# Fitting a nanobody to a Burkholderia phage protein

How does a binder grip a surface that is part oily and part charged? This site, on a bacteriophage protein from Burkholderia, mixes nonpolar helical side chains with strand edges and charged loops. A nanobody has to cover the nonpolar parts without leaving polar groups buried and unpartnered.

The target sequence is: MIDVFQTIGSRAFSAHLAKDGMVTLMEQRHEVDRVTLATAYAALVEASEQEADLRDATVEGMMRALIQGYARSH

The starting nanobody, with residues numbered sequentially along the chain, is: QVQLVESGGGLVQAGASLRLSCAASGSSLDGDYVVMGWYRQAPGKQRELVAAILLSNDRLNYADSVKGRFTISRDRAKNMVYLQMNSLKPEDTAVYYCNFGKIEDYTIYNSWGQGTQVTVSS

Predicted complex (target, then binder):
Amino acid sequence: MIDVFQTIGSRAFSAHLAKDGMVTLMEQRHEVDRVTLATAYAALVEASEQEADLRDATVEGMMRALIQGYARSH
Amino acid sequence: QVQLVESGGGLVQAGASLRLSCAASGSSLDGDYVVMGWYRQAPGKQRELVAAILLSNDRLNYADSVKGRFTISRDRAKNMVYLQMNSLKPEDTAVYYCNFGKIEDYTIYNSWGQGTQVTVSS
């Protein structure tokens, strides 16, 4: 299980990747979204326009991109 | 390093079916976090996810625009992933790319195929 925490302004987020491939997104300790790993990975892929952008990609980076995308839209 | 080769694209009429294939080689597809899937890019548009499969448990994900028409599947023994595309519409016209993503030791390994053109005429 992999957990990532990020604060954007005054908003506290976390994202949690379970072994079954589900990613749970939390804001202020409340579940605000739940997506498949495929969705989280696709978000990283779609945000990355060049292969070089993925060369040093990490699970933490993928999960932070998911948090940042949610924060921009909500 | 995983190498991916797509095939099965072509020119068809609206309402037809096509089956895309993606052959993977050069690495094991085993692991808790291996995602394979299909993305498409139409002229002037961003590349978008079409369908994906988590290989550890066959959990599927589809774009809303293709649900009920497209089916992703895989053949573990042959290291193949397929996209069955039924009831094709002109809006499905795009280059379709196979993608491989693997999480290992907190690193993401990514590979793309060369793409296969799908053209649906009315």
């Amino acid at each position: 299980m992999i957990d990532v925490f990020q604060t954007i302004g005054s908003r506290a987020f976390s994202a949690h990747l379970a072994k079954d491939g589900m990613v749970t997104l939390m804001e202020q300790r409340h579940e605000v979204d739940r997506v498949t790993l495929a969705t989280a990975y696709a978000a990283l892929v779609e945000a990355s326009e060049q292969e070089a952008d993925l060369r040093d990609a990490t699970v933490e980076g993928m999960m932070r991109a998911l948090i940042q995308g949610y924060a921009r839209s909500h | 390093q995983v190498q991916l080769v797509e095939s099965g694209g072509g020119l068809v009429q609206a309402g037809a079916s096509l089956r895309l294939s993606c052959a993977a080689s050069g690495s094991s597809l085993d692991g808790d976090y291996v995602v394979m899937g299909w993305y498409r890019q139409a002229p002037g548009k961003q590349r978008e996810l079409v369908a994906a499969i988590l290989l550890s448990n066959d959990r599927l994900n589809y774009a809303d625009s293709v649900k009920g028409r497209f089916t992703i599947s895989r053949d573990r023994a042959k290291n193949m992933v397929y996209l069955q595309m039924n009831s094709l519409k002109p809006e499905d016209t795009a280059v379709y790319y196979c993608n491989f993503g693997k999480i290992e030791d907190y690193t993401i390994y990514n590979s793309w195929g060369q793409g296969t053109q799908v053209t649906v005429s009315s």

Nothing here is measured: all structures and binding effects are computational predictions. Each trial modifies the template, meaning the best design so far.

## Trial 1: Y33P

With Y33P, the binder's predicted hold on the target loosens. The original CDR1 tyrosine lies against target L17, A18, K19 and L37. Proline removes that broad ring and constrains the backbone, either of which could matter, but the variant has no reliable pose to inspect.

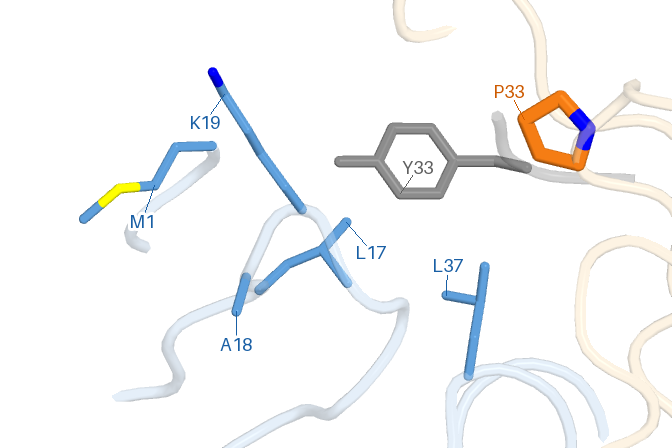
Y33P near target L17, A18, K19 and L37, with the old side chain gray, the new one orange and target residues blue. These views use one predicted model apiece and draw its polar contacts as dashes; the text follows the consensus of the predictions, so the two can differ.

## Trial 2: S28T

As a variant of the template, S28T is predicted to bind equally well. Neither serine nor threonine makes lasting contact from this CDR1 position, so the added methyl group has little to offer.

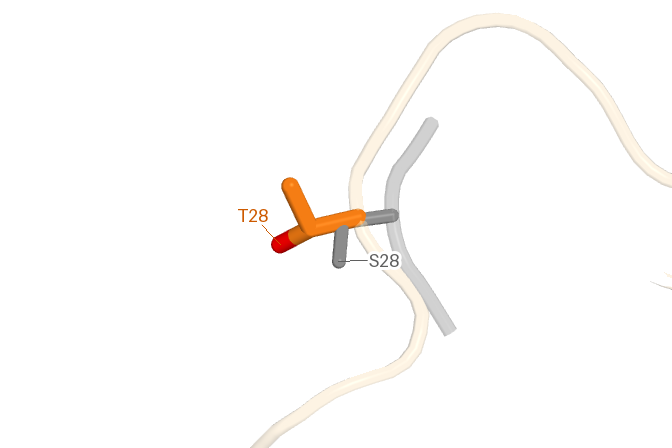
S28T, with no target residue close enough to draw.

## Trial 3: R59L/F100L

Following R59L/F100L, the complex shows improved predicted binding. In CDR2, leucine gives up arginine's salt bridge and hydrogen bond to target D20 and its packing on M22, keeping contact with T36. In CDR3, position 100 loses a backbone hydrogen bond to target Y41 and now only grazes it. These losses don't explain the gain, and neither replacement can be credited alone. Both enter the template.

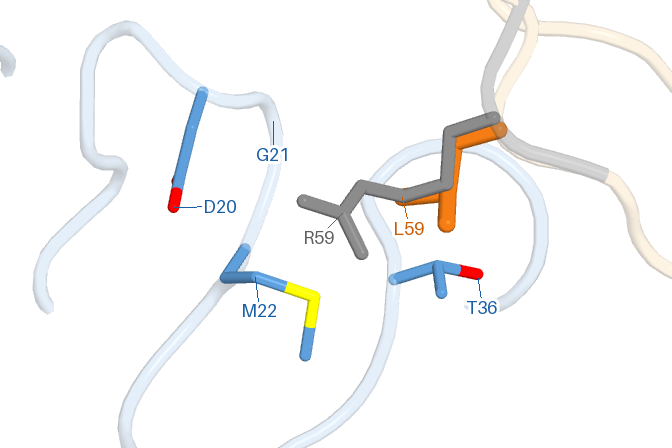
R59L beside target D20, G21, M22 and T36.

## Trial 4: L54F

Bearing L54F, the binder is expected to bind with unchanged strength. The CDR2 leucine only brushes target D20, G21 and L37, whereas phenylalanine rests against them. Binder N61 gains a hydrogen bond to target T36 while binder Y33 loses one to A18, so the changes may cancel.

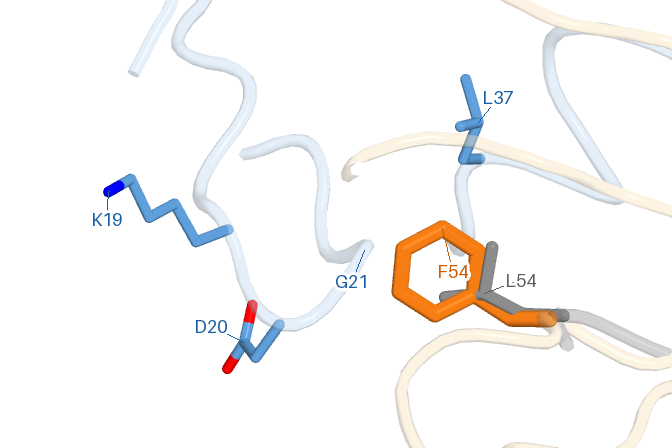
L54F near target K19, D20, G21 and L37.

## Trial 5: A52K/L54F

The A52K/L54F variant's predicted engagement with the target fades sharply, and no dependable pose emerges. Since L54F alone is tolerated, suspicion falls on the lysine. The CDR2 alanine it replaces sits just by target A38, where a long, charged side chain probably lacks room.

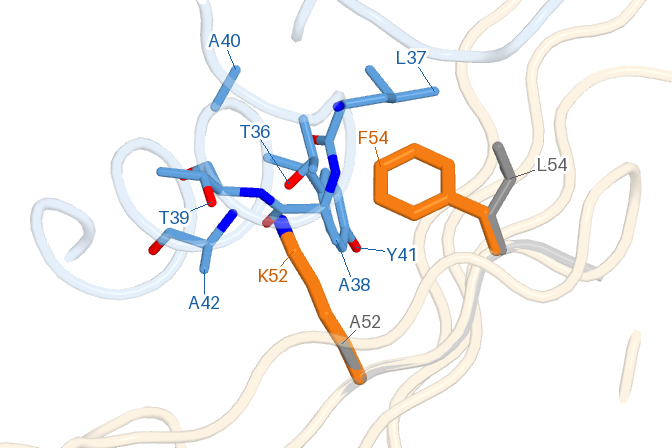
A52K/L54F laid onto the earlier design's pose, beside target residues T36 through A42.

## Trial 6: N57Y

With N57Y, the modelled hold is essentially unchanged. The CDR2 asparagine hydrogen-bonds to the backbone of target D20; tyrosine bonds to the K19 backbone instead and leans on D20. Nearby, binder L54 gains packing while binder Y33 loses some, suggesting an even trade.

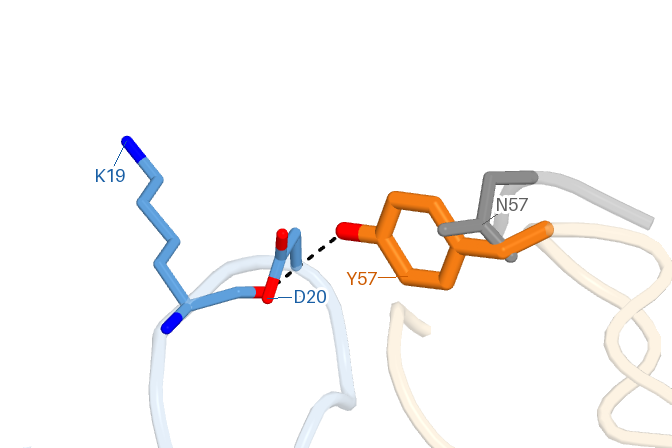
N57Y beside target K19 and D20.

## Trial 7: N57H/Y106F

N57H/Y106F is computed to be about as effective a binder as the template. Histidine swaps the hydrogen bond to target D20 for packing against it. In CDR3, phenylalanine preserves both the contact with target I2 and the backbone pairing with V59, neither of which calls for a hydroxyl.

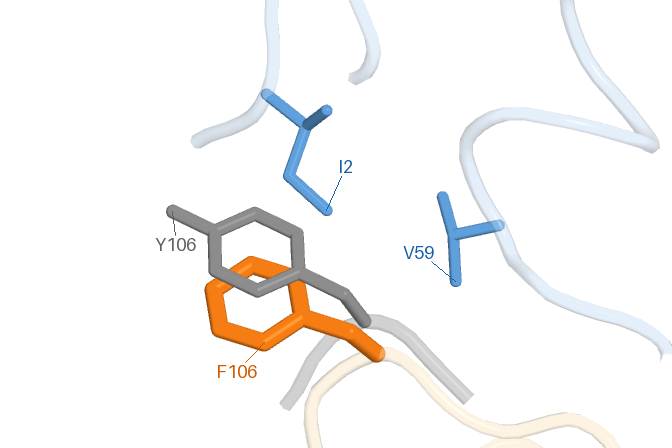
Y106F beside target I2 and V59.

## Trial 8: Y33I

Following Y33I, predicted binding is impaired. Tyrosine spans target L17, A18, K19 and L37 and, in this template, hydrogen-bonds to the A18 backbone. Isoleucine scarcely reaches L37. Being hydrophobic is apparently not enough without the ring's reach.

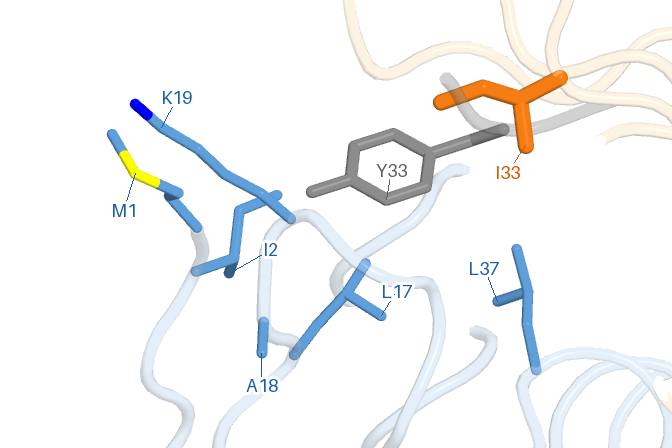
Y33I near target L17, A18, K19 and L37.

## Trial 9: N110P

Bearing N110P, the binder is predicted to bind more strongly. Both CDR3 side chains touch target L54, but proline offers it a nonpolar ring and may steady the loop. Framework R47 also gains a salt bridge and a backbone hydrogen bond with target E49, although binder L49 and W112 lose contacts with target E46 and E51. The benefit may be partly indirect, and P110 joins the template.

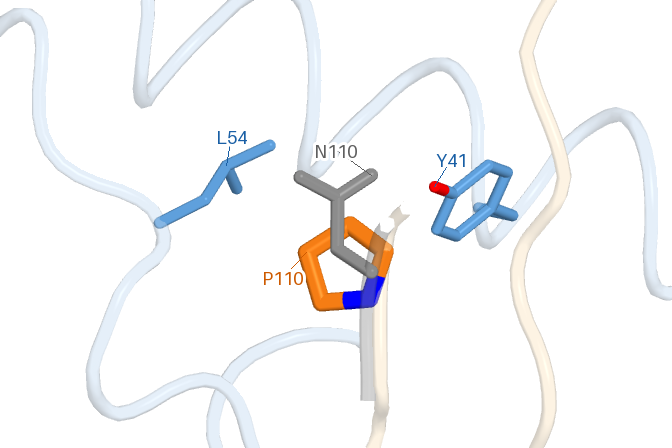
N110P beside target Y41 and L54.

## Trial 10: L100F/I108L

The L100F/I108L variant's modelled engagement weakens. Restoring phenylalanine at 100 leaves only a glancing contact with target Y41. In CDR3, I108 nestles among target Y41, A57, T58, V59 and M62; leucine keeps the backbone bond to A57 but loses Y41 and V59. Its different branching may fit less well, though the paired change leaves the cause open.

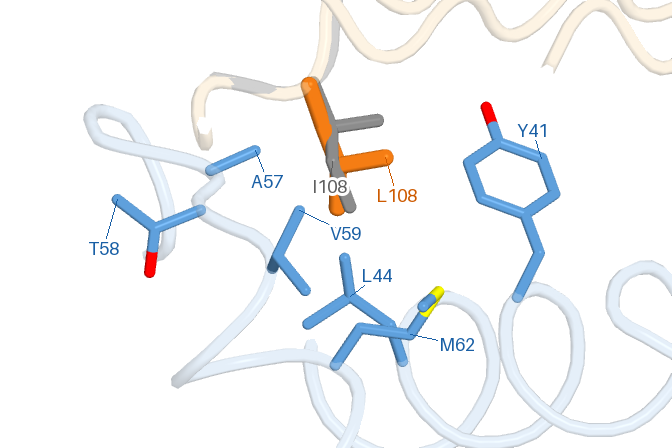
I108L among target Y41, A57, T58, V59 and M62.

## Trial 11: I108Y

With I108Y, the predicted hold loosens. Tyrosine retains the backbone bond to target A57 and touches L37, Y41 and M62, but no longer packs against A57, T58 or V59. Binder R47 also parts from target E49. The larger ring seems to match this hollow less well than isoleucine.

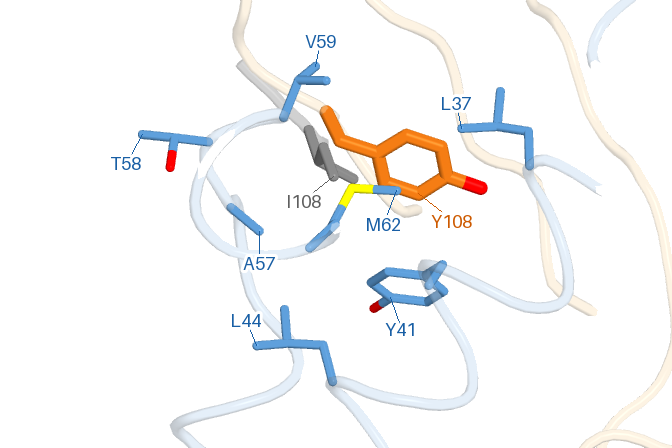
I108Y among target L37, Y41, A57, T58, V59 and M62.

## Trial 12: G101D

As a variant of the template, G101D is a far weaker predicted binder, with no trustworthy pose. The CDR3 glycine lies at the fringe of target Y41. Aspartate probably forces a charge against that aromatic surface, shedding water without gaining a compensating partner.

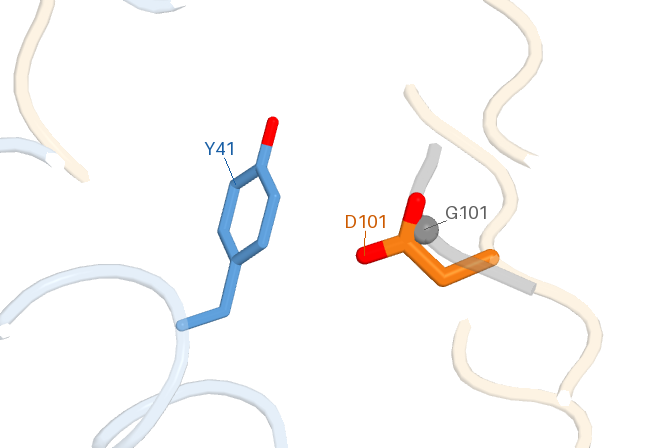
G101D beside target Y41.

## Trial 13: L100G

Following L100G, computed binding is impaired. Both residues only skim target Y41, so direct contact doesn't explain the drop. Among other shifts, binder Y33 loses its grip on target L17 and A18. Leucine may help support the binding loops in a way flexible glycine cannot.

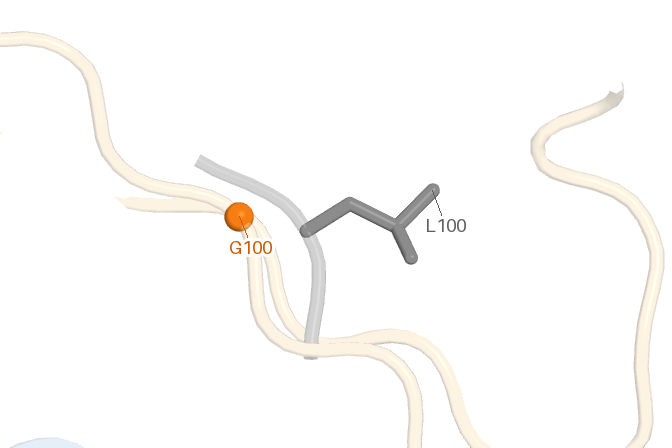
L100G, with no target residue close enough to draw.

## Trial 14: D32I

Bearing D32I, the binder has about the same predicted strength. The CDR1 aspartate, salt-bridged to target K19 in the starting design, hardly meets it in this template. Isoleucine packs against the lysine instead, so a negative charge seems optional here.

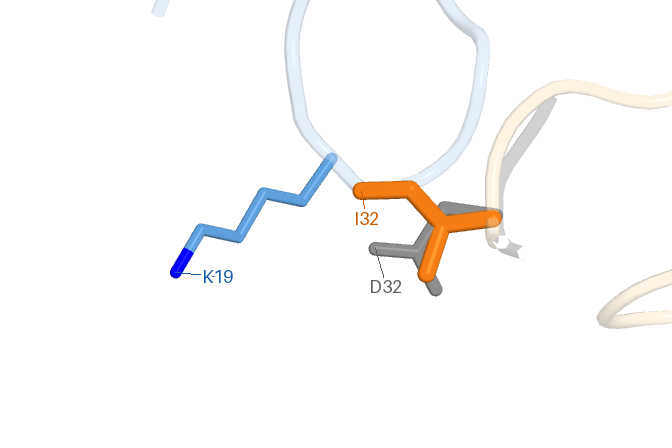
D32I beside target K19.

## Trial 15: L54G/P110K

The L54G/P110K variant's expected engagement falls steeply. Glycine strips away the CDR2 side chain bordering target D20, G21 and L37, leaving a faint contact with A38. Lysine at 110 touches target Y41 instead of target L54. Lost nonpolar cover and looser loops are plausible causes, but the replacements cannot be separated.

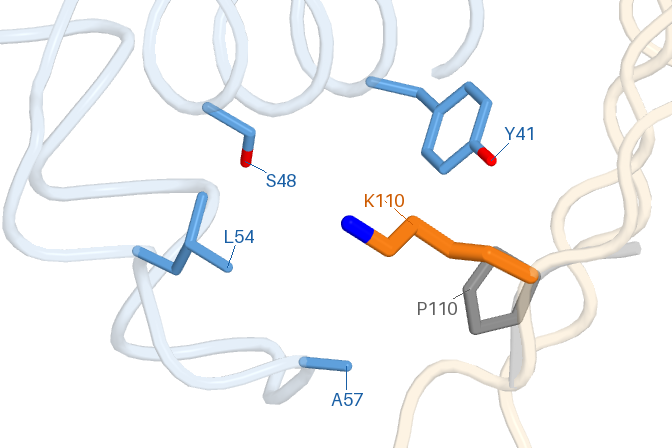
P110K near target Y41, S48, L54 and A57.

## Trial 16: Y106F

With Y106F alone, the predicted hold is unchanged. The ring still meets target I2 and the backbone still pairs with V59, supporting the idea that the hydroxyl is dispensable.

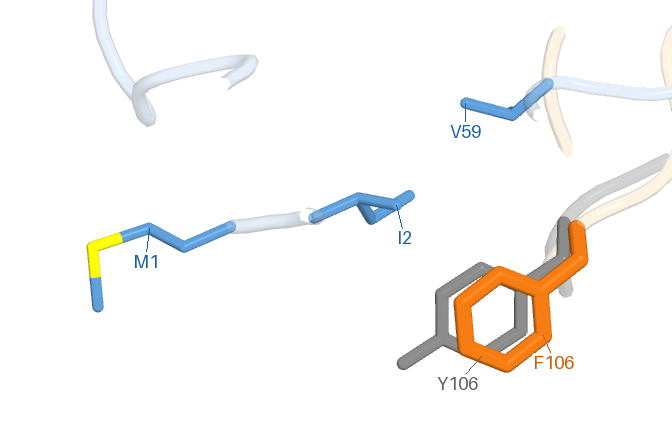
Y106F near target M1, I2 and V59.

## Trial 17: N99V

N99V is a weaker binder than the template in the prediction. The CDR3 asparagine both touches and hydrogen-bonds to target Y41. Valine cannot form that side-chain bond and makes no lasting target contact, which likely accounts for the decline.

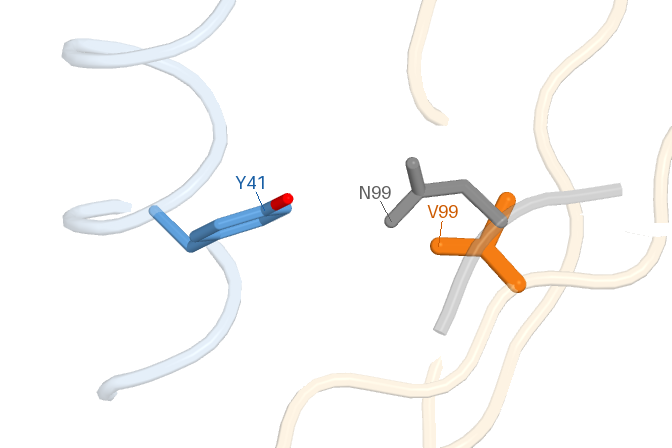
N99V beside target Y41.

## Trial 18: Y33D

Following Y33D, modelled binding is impaired. Aspartate keeps contact with target L37 but gives up L17, A18 and K19, forming no salt bridge to the lysine. As with proline and isoleucine, a smaller residue seems unable to stand in for the ring.

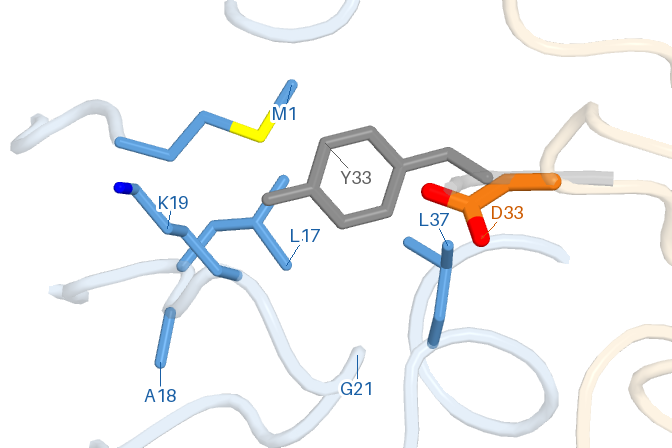
Y33D near target L17, A18, K19 and L37.

## Trial 19: G101F

Bearing G101F, the binder is predicted to bind more strongly. Where glycine just grazes target Y41, phenylalanine packs against both Y41 and L37. Binder D32 regains its salt bridge to target K19 and binder L59 reaches M22, although binder N99 loses its hydrogen bond to Y41. The failure of aspartate here thus looks like a matter of chemistry rather than space. F101 is kept.

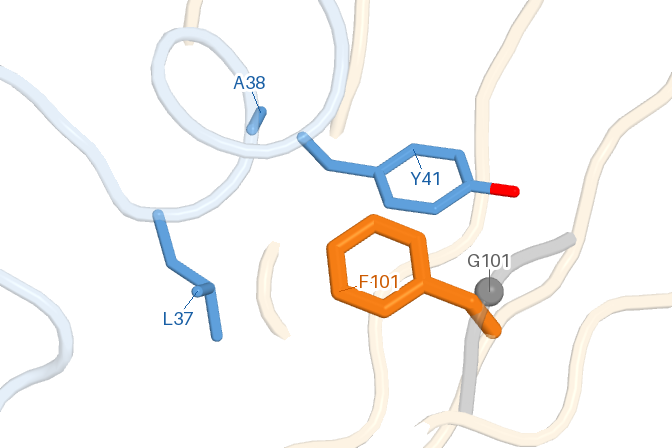
G101F beside target L37, A38 and Y41.

## What this target wants

The best design carries R59L/F100L/G101F/N110P and is predicted to bind far better than the starting nanobody.

Its sequence is: QVQLVESGGGLVQAGASLRLSCAASGSSLDGDYVVMGWYRQAPGKQRELVAAILLSNDLLNYADSVKGRFTISRDRAKNMVYLQMNSLKPEDTAVYYCNLFKIEDYTIYPSWGQGTQVTVSS

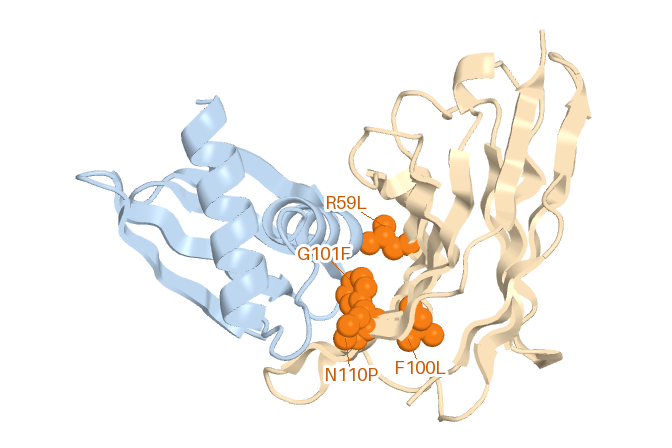
The final complex, with the target pale blue, the binder pale orange and side chains that differ from the start as orange spheres.

The predictions favor close nonpolar cover of target L37, Y41, V59 and M62. On the binder, that means phenylalanine at 101 and isoleucine at 108, supported by I103. Backbone bonds from binder 106 and 108 to target V59 and A57 anchor CDR3, while framework Y39, L49 and W112 cover target A42 and V45. At the other edge, binder 33 does best as tyrosine, reaching across target L17, A18, K19 and L37.

Proline is favored at binder 110, and leucines at 59 and 100 are favored as a pair. Asparagine beats valine at 99, though its hydrogen bond is absent from the final model. Binder positions 28, 32 and 57 tolerate the replacements tried, and 54 and 106 accept phenylalanine.

The predictions argue against a negative charge at binder 101, a smaller residue at 33, tyrosine at 108, glycine at 100, the L54G/P110K pair and, probably, lysine at 52. Above all, they favor side chains whose shape and nonpolar surface match the patch around target L37 and Y41.